# A nanobody against ribonuclease P protein subunit p14

The surface this nanobody covers on ribonuclease P protein subunit p14, from Gadoidei, is made of β-strands and neighbouring helices and loops. It mixes leucines and tyrosines with charged side chains.

Target sequence, possibly a single domain of the protein: MQPAIFERVVVKNSPVYQYMKVSLVLEHVQTKLTAVELKHLITTGLKSLYGEVGAAFPFDLLTFEEDTLTAVLRVYSRGLVRLWSSLTLLGFFQQQRCAFRVLQVSPYLLSLTGNSRDLTLD

Starting nanobody, numbered sequentially along the chain: EVQLVESGGGLVQAGESLRLSCAASGSIANAAEVGWYRQPPGKQREGVAAIDDRGYIMYAESVKGRFAISKANAKNTVYLQMNSLRPEDTAVYYCKVILDYRTYWGQGTQVTVSS

In silico complex, binder last:
Amino acid sequence: MQPAIFERVVVKNSPVYQYMKVSLVLEHVQTKLTAVELKHLITTGLKSLYGEVGAAFPFDLLTFEEDTLTAVLRVYSRGLVRLWSSLTLLGFFQQQRCAFRVLQVSPYLLSLTGNSRDLTLD
Amino acid sequence: EVQLVESGGGLVQAGESLRLSCAASGSIANAAEVGWYRQPPGKQREGVAAIDDRGYIMYAESVKGRFAISKANAKNTVYLQMNSLRPEDTAVYYCKVILDYRTYWGQGTQVTVSS
């Protein structure tokens, strides 16, 4: 009898994500950017750094606040470093300079939204 | 735009159960996440439970095994079954939905657990 077999099947439903709260800083602060354009920009960064095969590990854009250019991204845990590296190396959007700032990383979305003080850096 | 209304809160004694409901004014079938948060007296809001769009369920460690979250898409309603309640579960409970890249919050329902 191997009760671990049943337990391991149940564990396949456990959360395996990482969540990143990020902000996009643009050279021209008046530039408008939609959620679709942000997703495309991040996808471009992944493809640029890791090619089409590496970019096959998807991320999800969960929220995007257009006024502050703040977003929450979801990615499988094994894709976190890949996503983070791509964001760090992105430097241009539509021929203007840009930079992503990673504000918070957590395996649980619950902790991102419940602690605003961890998001306020001096 | 989606409006969320929580219900089912109240005053109970330790060890009892409550079931919270969160009624959404529109479809939540495609929500990226539905969840429950709480704000204990004098403390910051903290996450309690969530279900994402892939069916993953997350719980705060303090409520694992006692609370159960569920979503009824046909009723546009999110539930939180709270069993074996403790005085430290006393808080205002808020429903949260992430839909179309936006976060929506309910007004909250008070849960008070007396010893």

All structures and binding outcomes here come from computation, and none from experiment. Each round makes one edit to the template, the best design so far, and is judged against it.

## 1. Position 103 in CDR3

The edit T to V at position 103 is predicted to be tolerated. Threonine and valine are nearly the same shape, and each only grazes the target's T63, although the binder shifts its position. The hydroxyl seems to contribute little, and the template keeps T103.

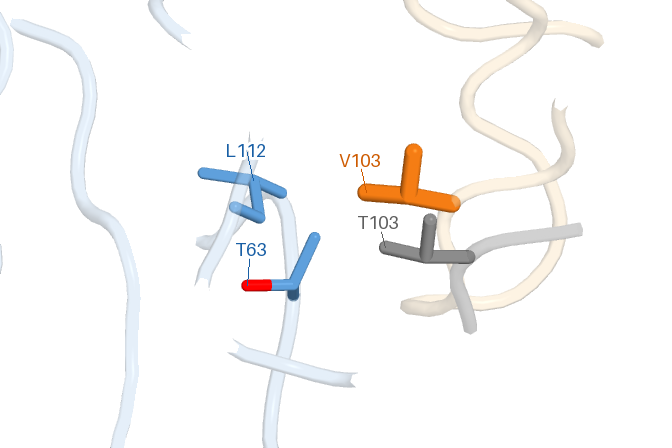
T to V at position 103 beside the target's T63 and L112, with the old side chain gray, the new one orange and target residues blue. Dashes in these pictures mark polar contacts in a single prediction; the text goes by what most predictions agree on, which may be fewer bonds.

## 2. Position 102 in CDR3

With R to G at position 102, predicted binding is far weaker. The arginine only brushes the target's L62 and T63, yet the variant cannot be placed reliably on the target. Such light contact does not explain the loss; glycine may make the loop too flexible.

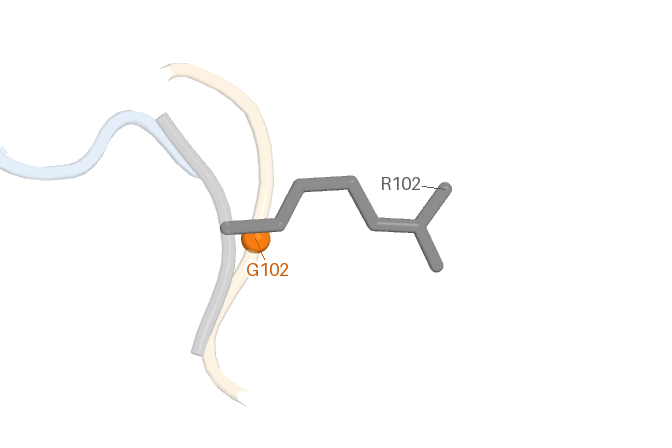
R to G at position 102, laid onto the template's pose, with no target residue near enough to draw.

## 3. Position 54 in CDR2

Changing R to L at position 54 brings a predicted loss. The arginine forms a salt bridge with the target's D60 and a hydrogen bond to Y76, despite lying near the positive R74. Leucine instead rests against Y17 and R74, and the binder moves so that its M58 meets the target's L109 and L110. The new packing apparently cannot repay the lost polar bonds.

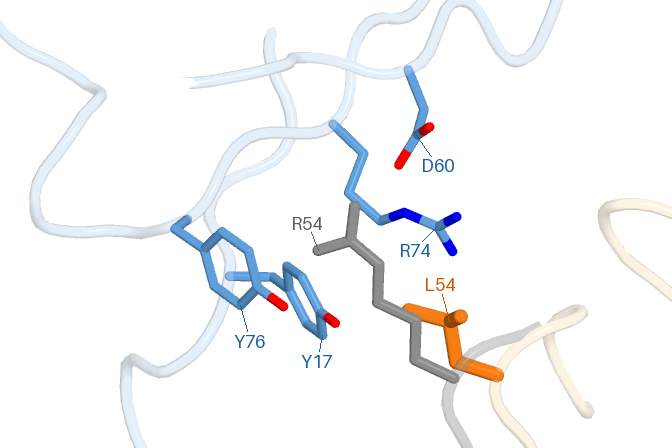
R to L at position 54, with the target's Y17, D60, R74 and Y76.

## 4. Position 101 in CDR3

The edit Y to G at position 101 is predicted to be severely damaging. The tyrosine lies against the target's A35, L61 and T63, while its backbone hydrogen-bonds to that of F64. With glycine, no dependable binding mode emerges, which suggests that the side chain is needed to seat the loop.

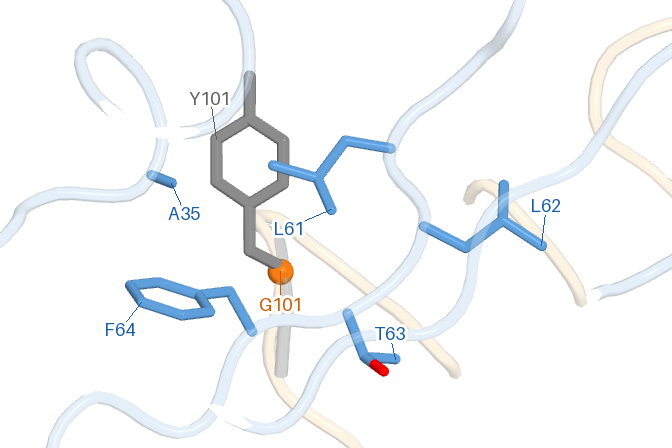
Y to G at position 101, overlaid on the template's pose, with the target's A35 and L61 to F64.

## 5. Position 103 in CDR3

With T to A at position 103, the nanobody is predicted to bind better, and this variant becomes the template. Alanine, like threonine, hardly touches the target's T63, so the contacts do not account for the gain. Since valine made no difference, a small, unbranched side chain may simply suit the loop.

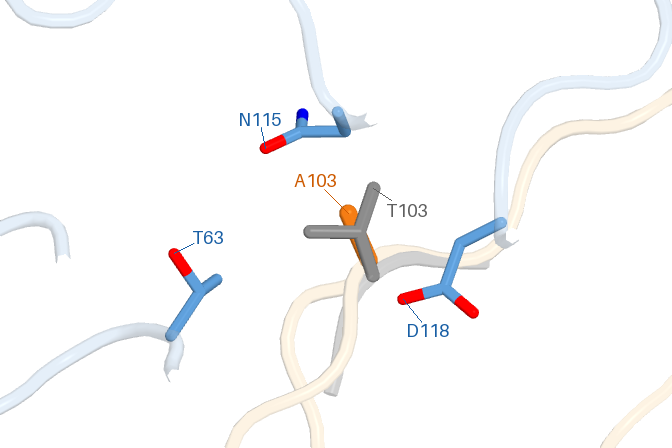
T to A at position 103, with the target's T63, N115 and D118.

## 6. Position 101 in CDR3

Changing Y to M at position 101 gives a large predicted loss. The tyrosine's seat against the target's A35, L61 and T63 gives way to an uncertain placement of the whole binder. Methionine is hydrophobic, but its flexible chain is probably a poor substitute for a broad, rigid ring.

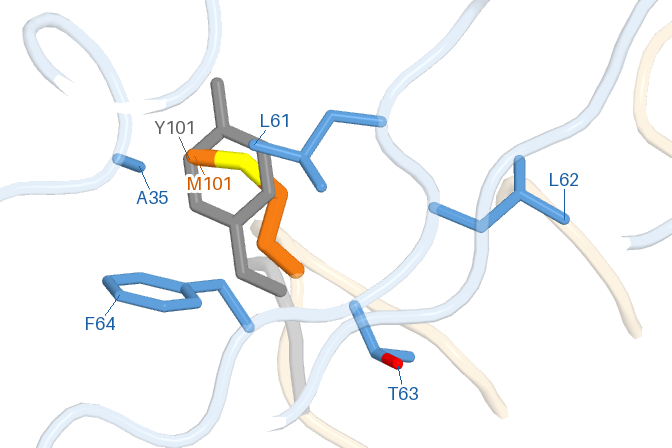
Y to M at position 101, with the target's A35 and L61 to F64.

## 7. Position 53 in CDR2

After D to T at position 53, predicted binding is weaker. The aspartate forms a salt bridge with the target's R74, which the neutral threonine scarcely reaches. The binder shifts, and its Y56 leaves the target's Y17. The negative charge appears to help hold CDR2 in place.

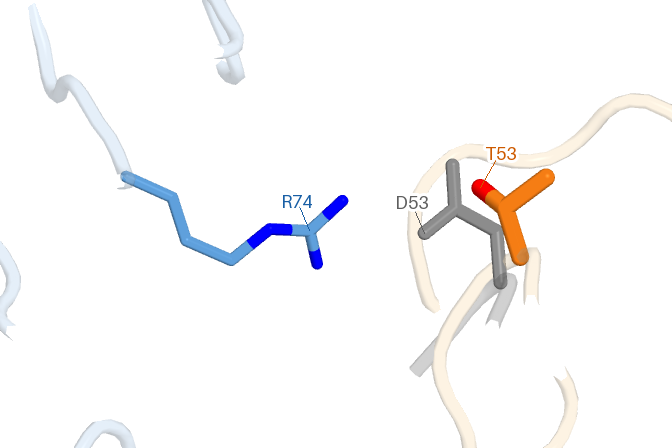
D to T at position 53, with the target's R74.

## 8. Position 98 in CDR3

The edit I to L at position 98 is predicted to be damaging. Both isomers sit against the target's L62 and T63, so the contacts offer no clear cause, though the binder does move. Isoleucine branches closer to the backbone, which may give a better fit or a steadier loop.

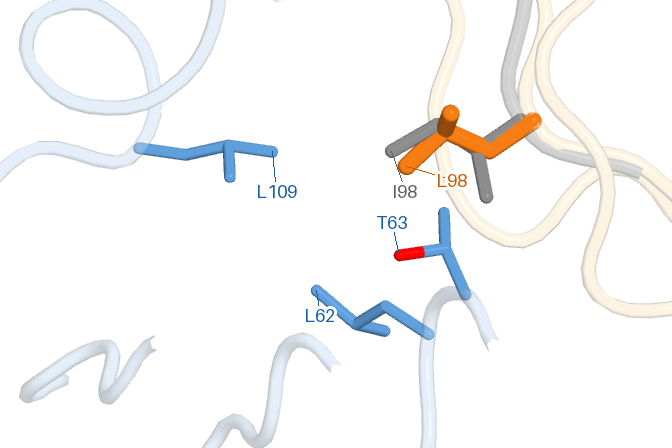
I to L at position 98, with the target's L62, T63 and L109.

## 9. Position 58 in CDR2

Changing M to E at position 58 is predicted to be advantageous, and the edit enters the template. Methionine only skims the target's Y19. Glutamate lies along Y108, L109 and L110 and hydrogen-bonds to the backbone of both leucines. These sit in a helix, and backbone NH groups exposed at the start of a helix are classic partners for a carboxylate, a likely source of the gain.

As the binder resettles, its A50 meets the target's L110, while its D52 loses its hydrogen bond and packing with Y17 and its Y56 parts from V16.

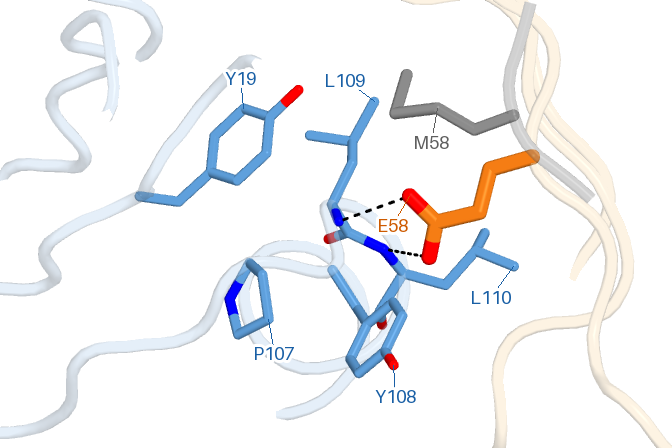
M to E at position 58, with the target's Y19 and P107 to L110.

## 10. Position 33 in CDR1

The edit E to N at position 33 yields a predicted gain and is carried forward. Both residues lean on the target's L109, where a shorter, neutral side chain may be easier to bury. Elsewhere, the binder's I98 gains contact with L62, its Y101 trades T63 for K39, and its E58 stops packing against L109. These rearrangements leave the exact cause open.

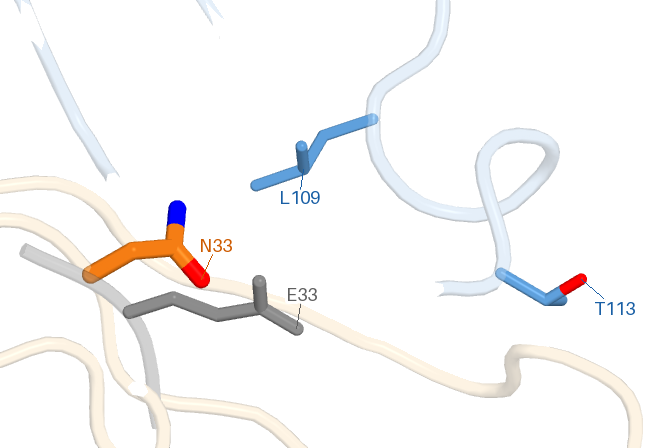
E to N at position 33, with the target's L109 and T113.

## 11. Position 52 in CDR2

With D to I at position 52, the design is predicted to bind much worse. In the current template, the aspartate hydrogen-bonds to the target's Y17 and forms a salt bridge with R74. Isoleucine does neither and contacts L109, as the binder's E58 now does too. The binder's R54 also loses its bonds to D60 and Y76, so D52 seems to support a wider polar network.

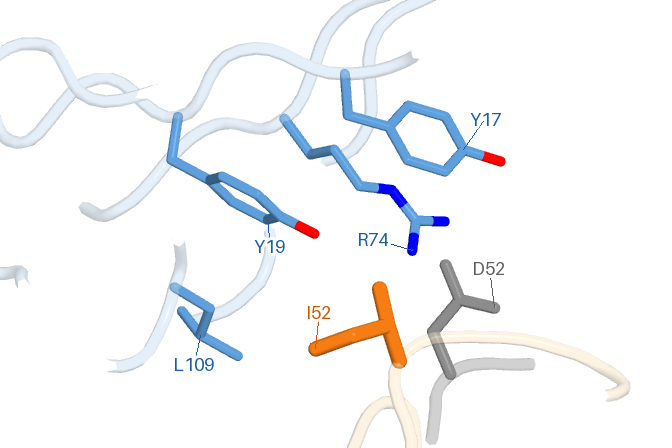
D to I at position 52, with the target's Y17, Y19, R74 and L109.

## 12. Position 54 in CDR2

Changing R to V at position 54 makes predicted binding far weaker. The arginine packs against the target's Y17 and Y76 and bonds to D60 and Y76, whereas valine just brushes Y17. The binder's Y56 also loses Y17, and its I98 loses L62. Together with the leucine result, this suggests that the site needs arginine's reach and polar tip.

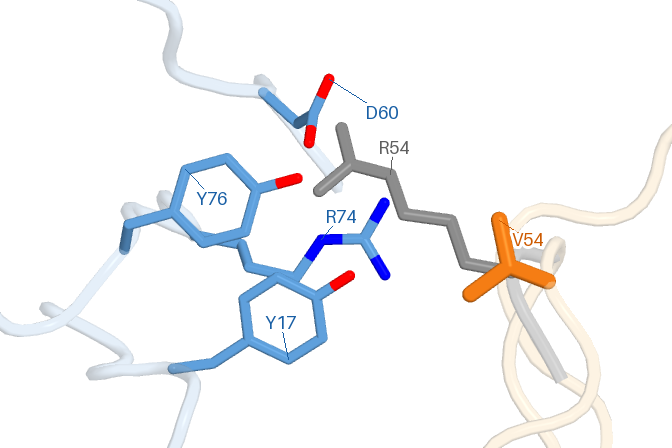
R to V at position 54, with the target's Y17, D60, R74 and Y76.

## 13. Position 58 in CDR2

The edit E to M at position 58, which restores the starting residue, causes a large predicted loss. Methionine now packs against the target's Y19, Y108, L109 and L110, but cannot replace glutamate's hydrogen bonds to the backbone. The binder's K96 gains contact with T113, while its I98 and Y101 lose L62 and K39, respectively. Broad packing here seems to be worth less than well-placed hydrogen bonds.

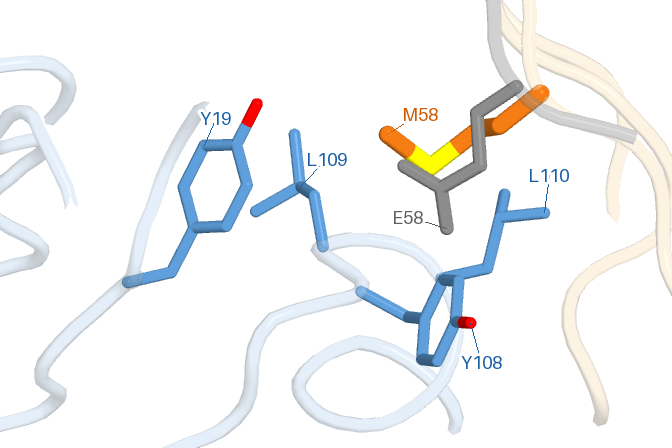
E to M at position 58, with the target's Y19, Y108, L109 and L110.

## 14. Position 101 in CDR3

On the present template, Y to M at position 101 is predicted to bind worse. Methionine keeps the backbone bond to the target's F64 and the contacts with A35 and L61, but exchanges K39 for L62, which the binder's I98 no longer touches. The penalty is milder than in round 6, perhaps because the edits at 33 and 58 now steady the complex.

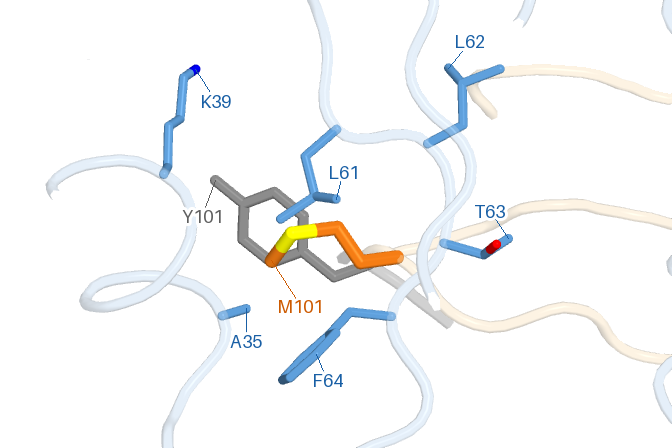
Y to M at position 101, with the target's A35, K39 and L61 to F64.

## 15. Position 58 in CDR2

Changing E to F at position 58 is predicted to be strongly damaging. The ring abandons the target's Y108 and L110 for Y17, which the binder's D52 also comes to lie against. The hydrogen bonds to the backbone of L109 and L110 disappear. As with methionine, a hydrophobic side chain seems unable to do the carboxylate's job.

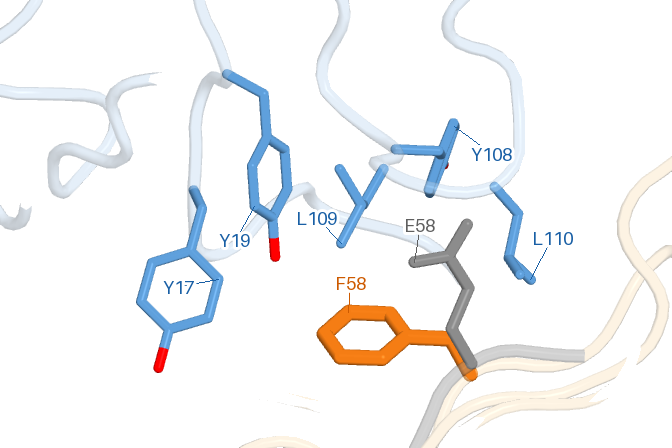
E to F at position 58, with the target's Y17, Y19 and Y108 to L110.

## 16. Position 56 in CDR2

The edit Y to F at position 56 leaves predicted binding about the same. Phenylalanine stays against the target's Y17 but gives up V16. Neither the hydroxyl nor the V16 contact appears essential, and the template retains tyrosine.

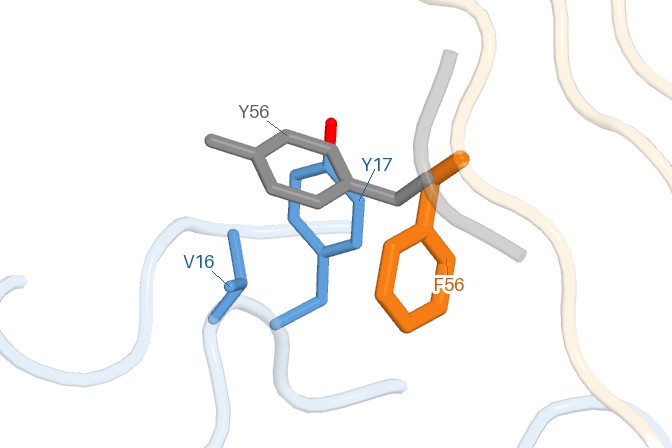
Y to F at position 56, with the target's V16 and Y17.

## 17. Position 59 in CDR2

Changing Y to R at position 59 is predicted to be tolerated. Either residue makes only glancing contact with the target's L110, although the binder's E58 regains its packing against L109. The added charge probably lies too far out to matter, and the edit is not kept.

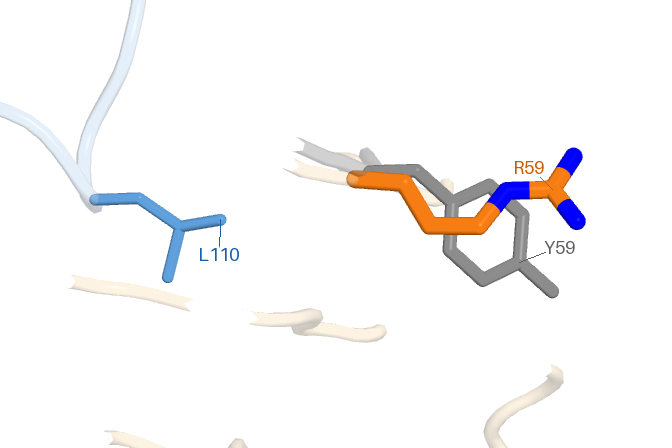
Y to R at position 59, with the target's L110.

## 18. Position 101 in CDR3

With Y to R at position 101, predicted binding is weaker. Arginine preserves the contact with the target's L61 and the backbone bond to F64, but loses A35 and K39, and the binder's I98 loses L62. Like methionine, it probably covers this patch less well than a ring, and its charge may sit poorly near K39.

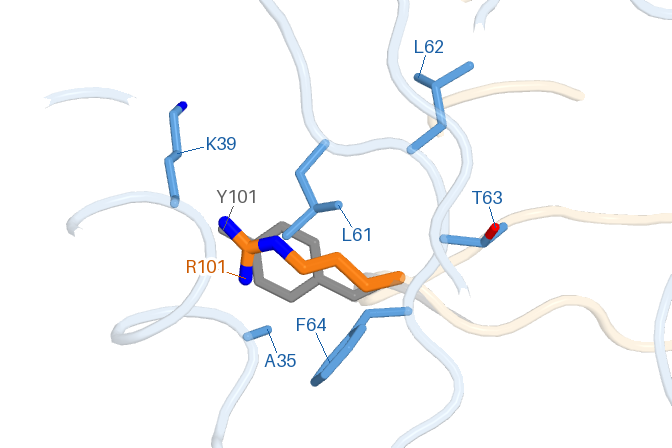
Y to R at position 101, with the target's A35, K39 and L61 to F64.

## 19. Position 59 in CDR2

The edit Y to N at position 59 has no clear effect on predicted binding, and the template stands. Asparagine, like tyrosine and arginine, merely skirts the target's L110. This position seems largely indifferent to size and charge.

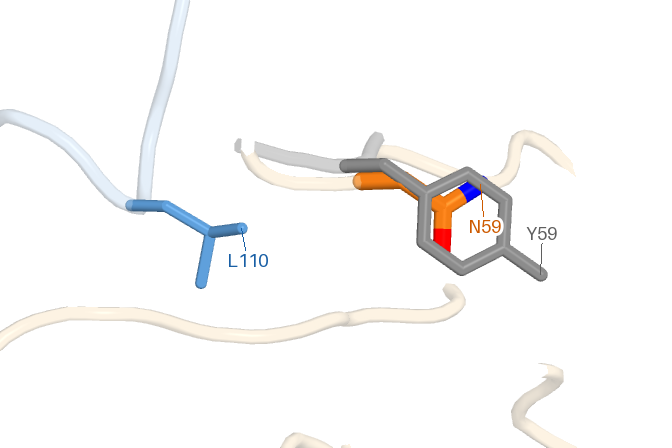
Y to N at position 59, with the target's L110.

## The resulting design

The best design is the template from round 10, carrying T to A at position 103, M to E at position 58 and E to N at position 33. It is predicted to bind far better than the starting nanobody, and its interface is modelled with confidence.

Final sequence: EVQLVESGGGLVQAGESLRLSCAASGSIANAANVGWYRQPPGKQREGVAAIDDRGYIEYAESVKGRFAISKANAKNTVYLQMNSLRPEDTAVYYCKVILDYRAYWGQGTQVTVSS

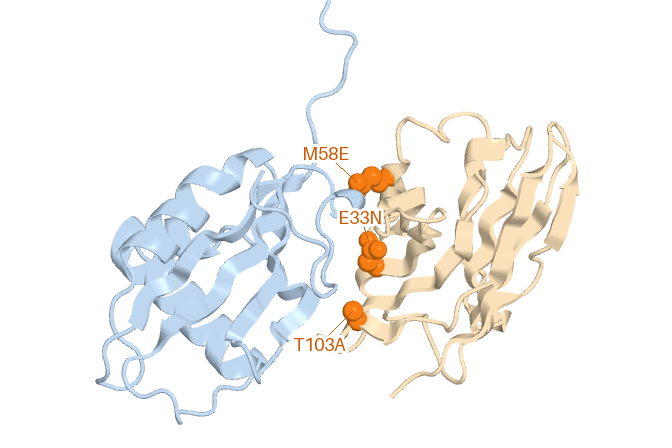
The whole final complex, with the target pale blue, the binder pale orange and the side chains that differ from the start as orange spheres.

## What this target wants from a binder

The predictions favor a charged CDR2. Aspartates at binder positions 52 and 53 pair with the target's R74, arginine at 54 reaches D60 and Y76, and glutamate at 58 accepts hydrogen bonds from the backbone of L109 and L110.

In CDR3, they favor shape: tyrosine at 101 against the target's A35, K39 and L61, with its backbone bonded to F64, and isoleucine at 98 against L62 and T63. Arginine at 102 and alanine at 103 are also preferred, though their contacts do not show why. In CDR1, asparagine at 33 is favored over glutamate beside the target's L109. There is more freedom at 56, where tyrosine or phenylalanine serves, and at 59.

The edits to avoid, by these predictions, are hydrophobic replacements at 52, 54 and 58, threonine at 53, leucine at 98, glycine at 102 and loss of the ring at 101. On this surface, added hydrophobic contact is not expected to make up for a lost salt bridge or backbone hydrogen bond.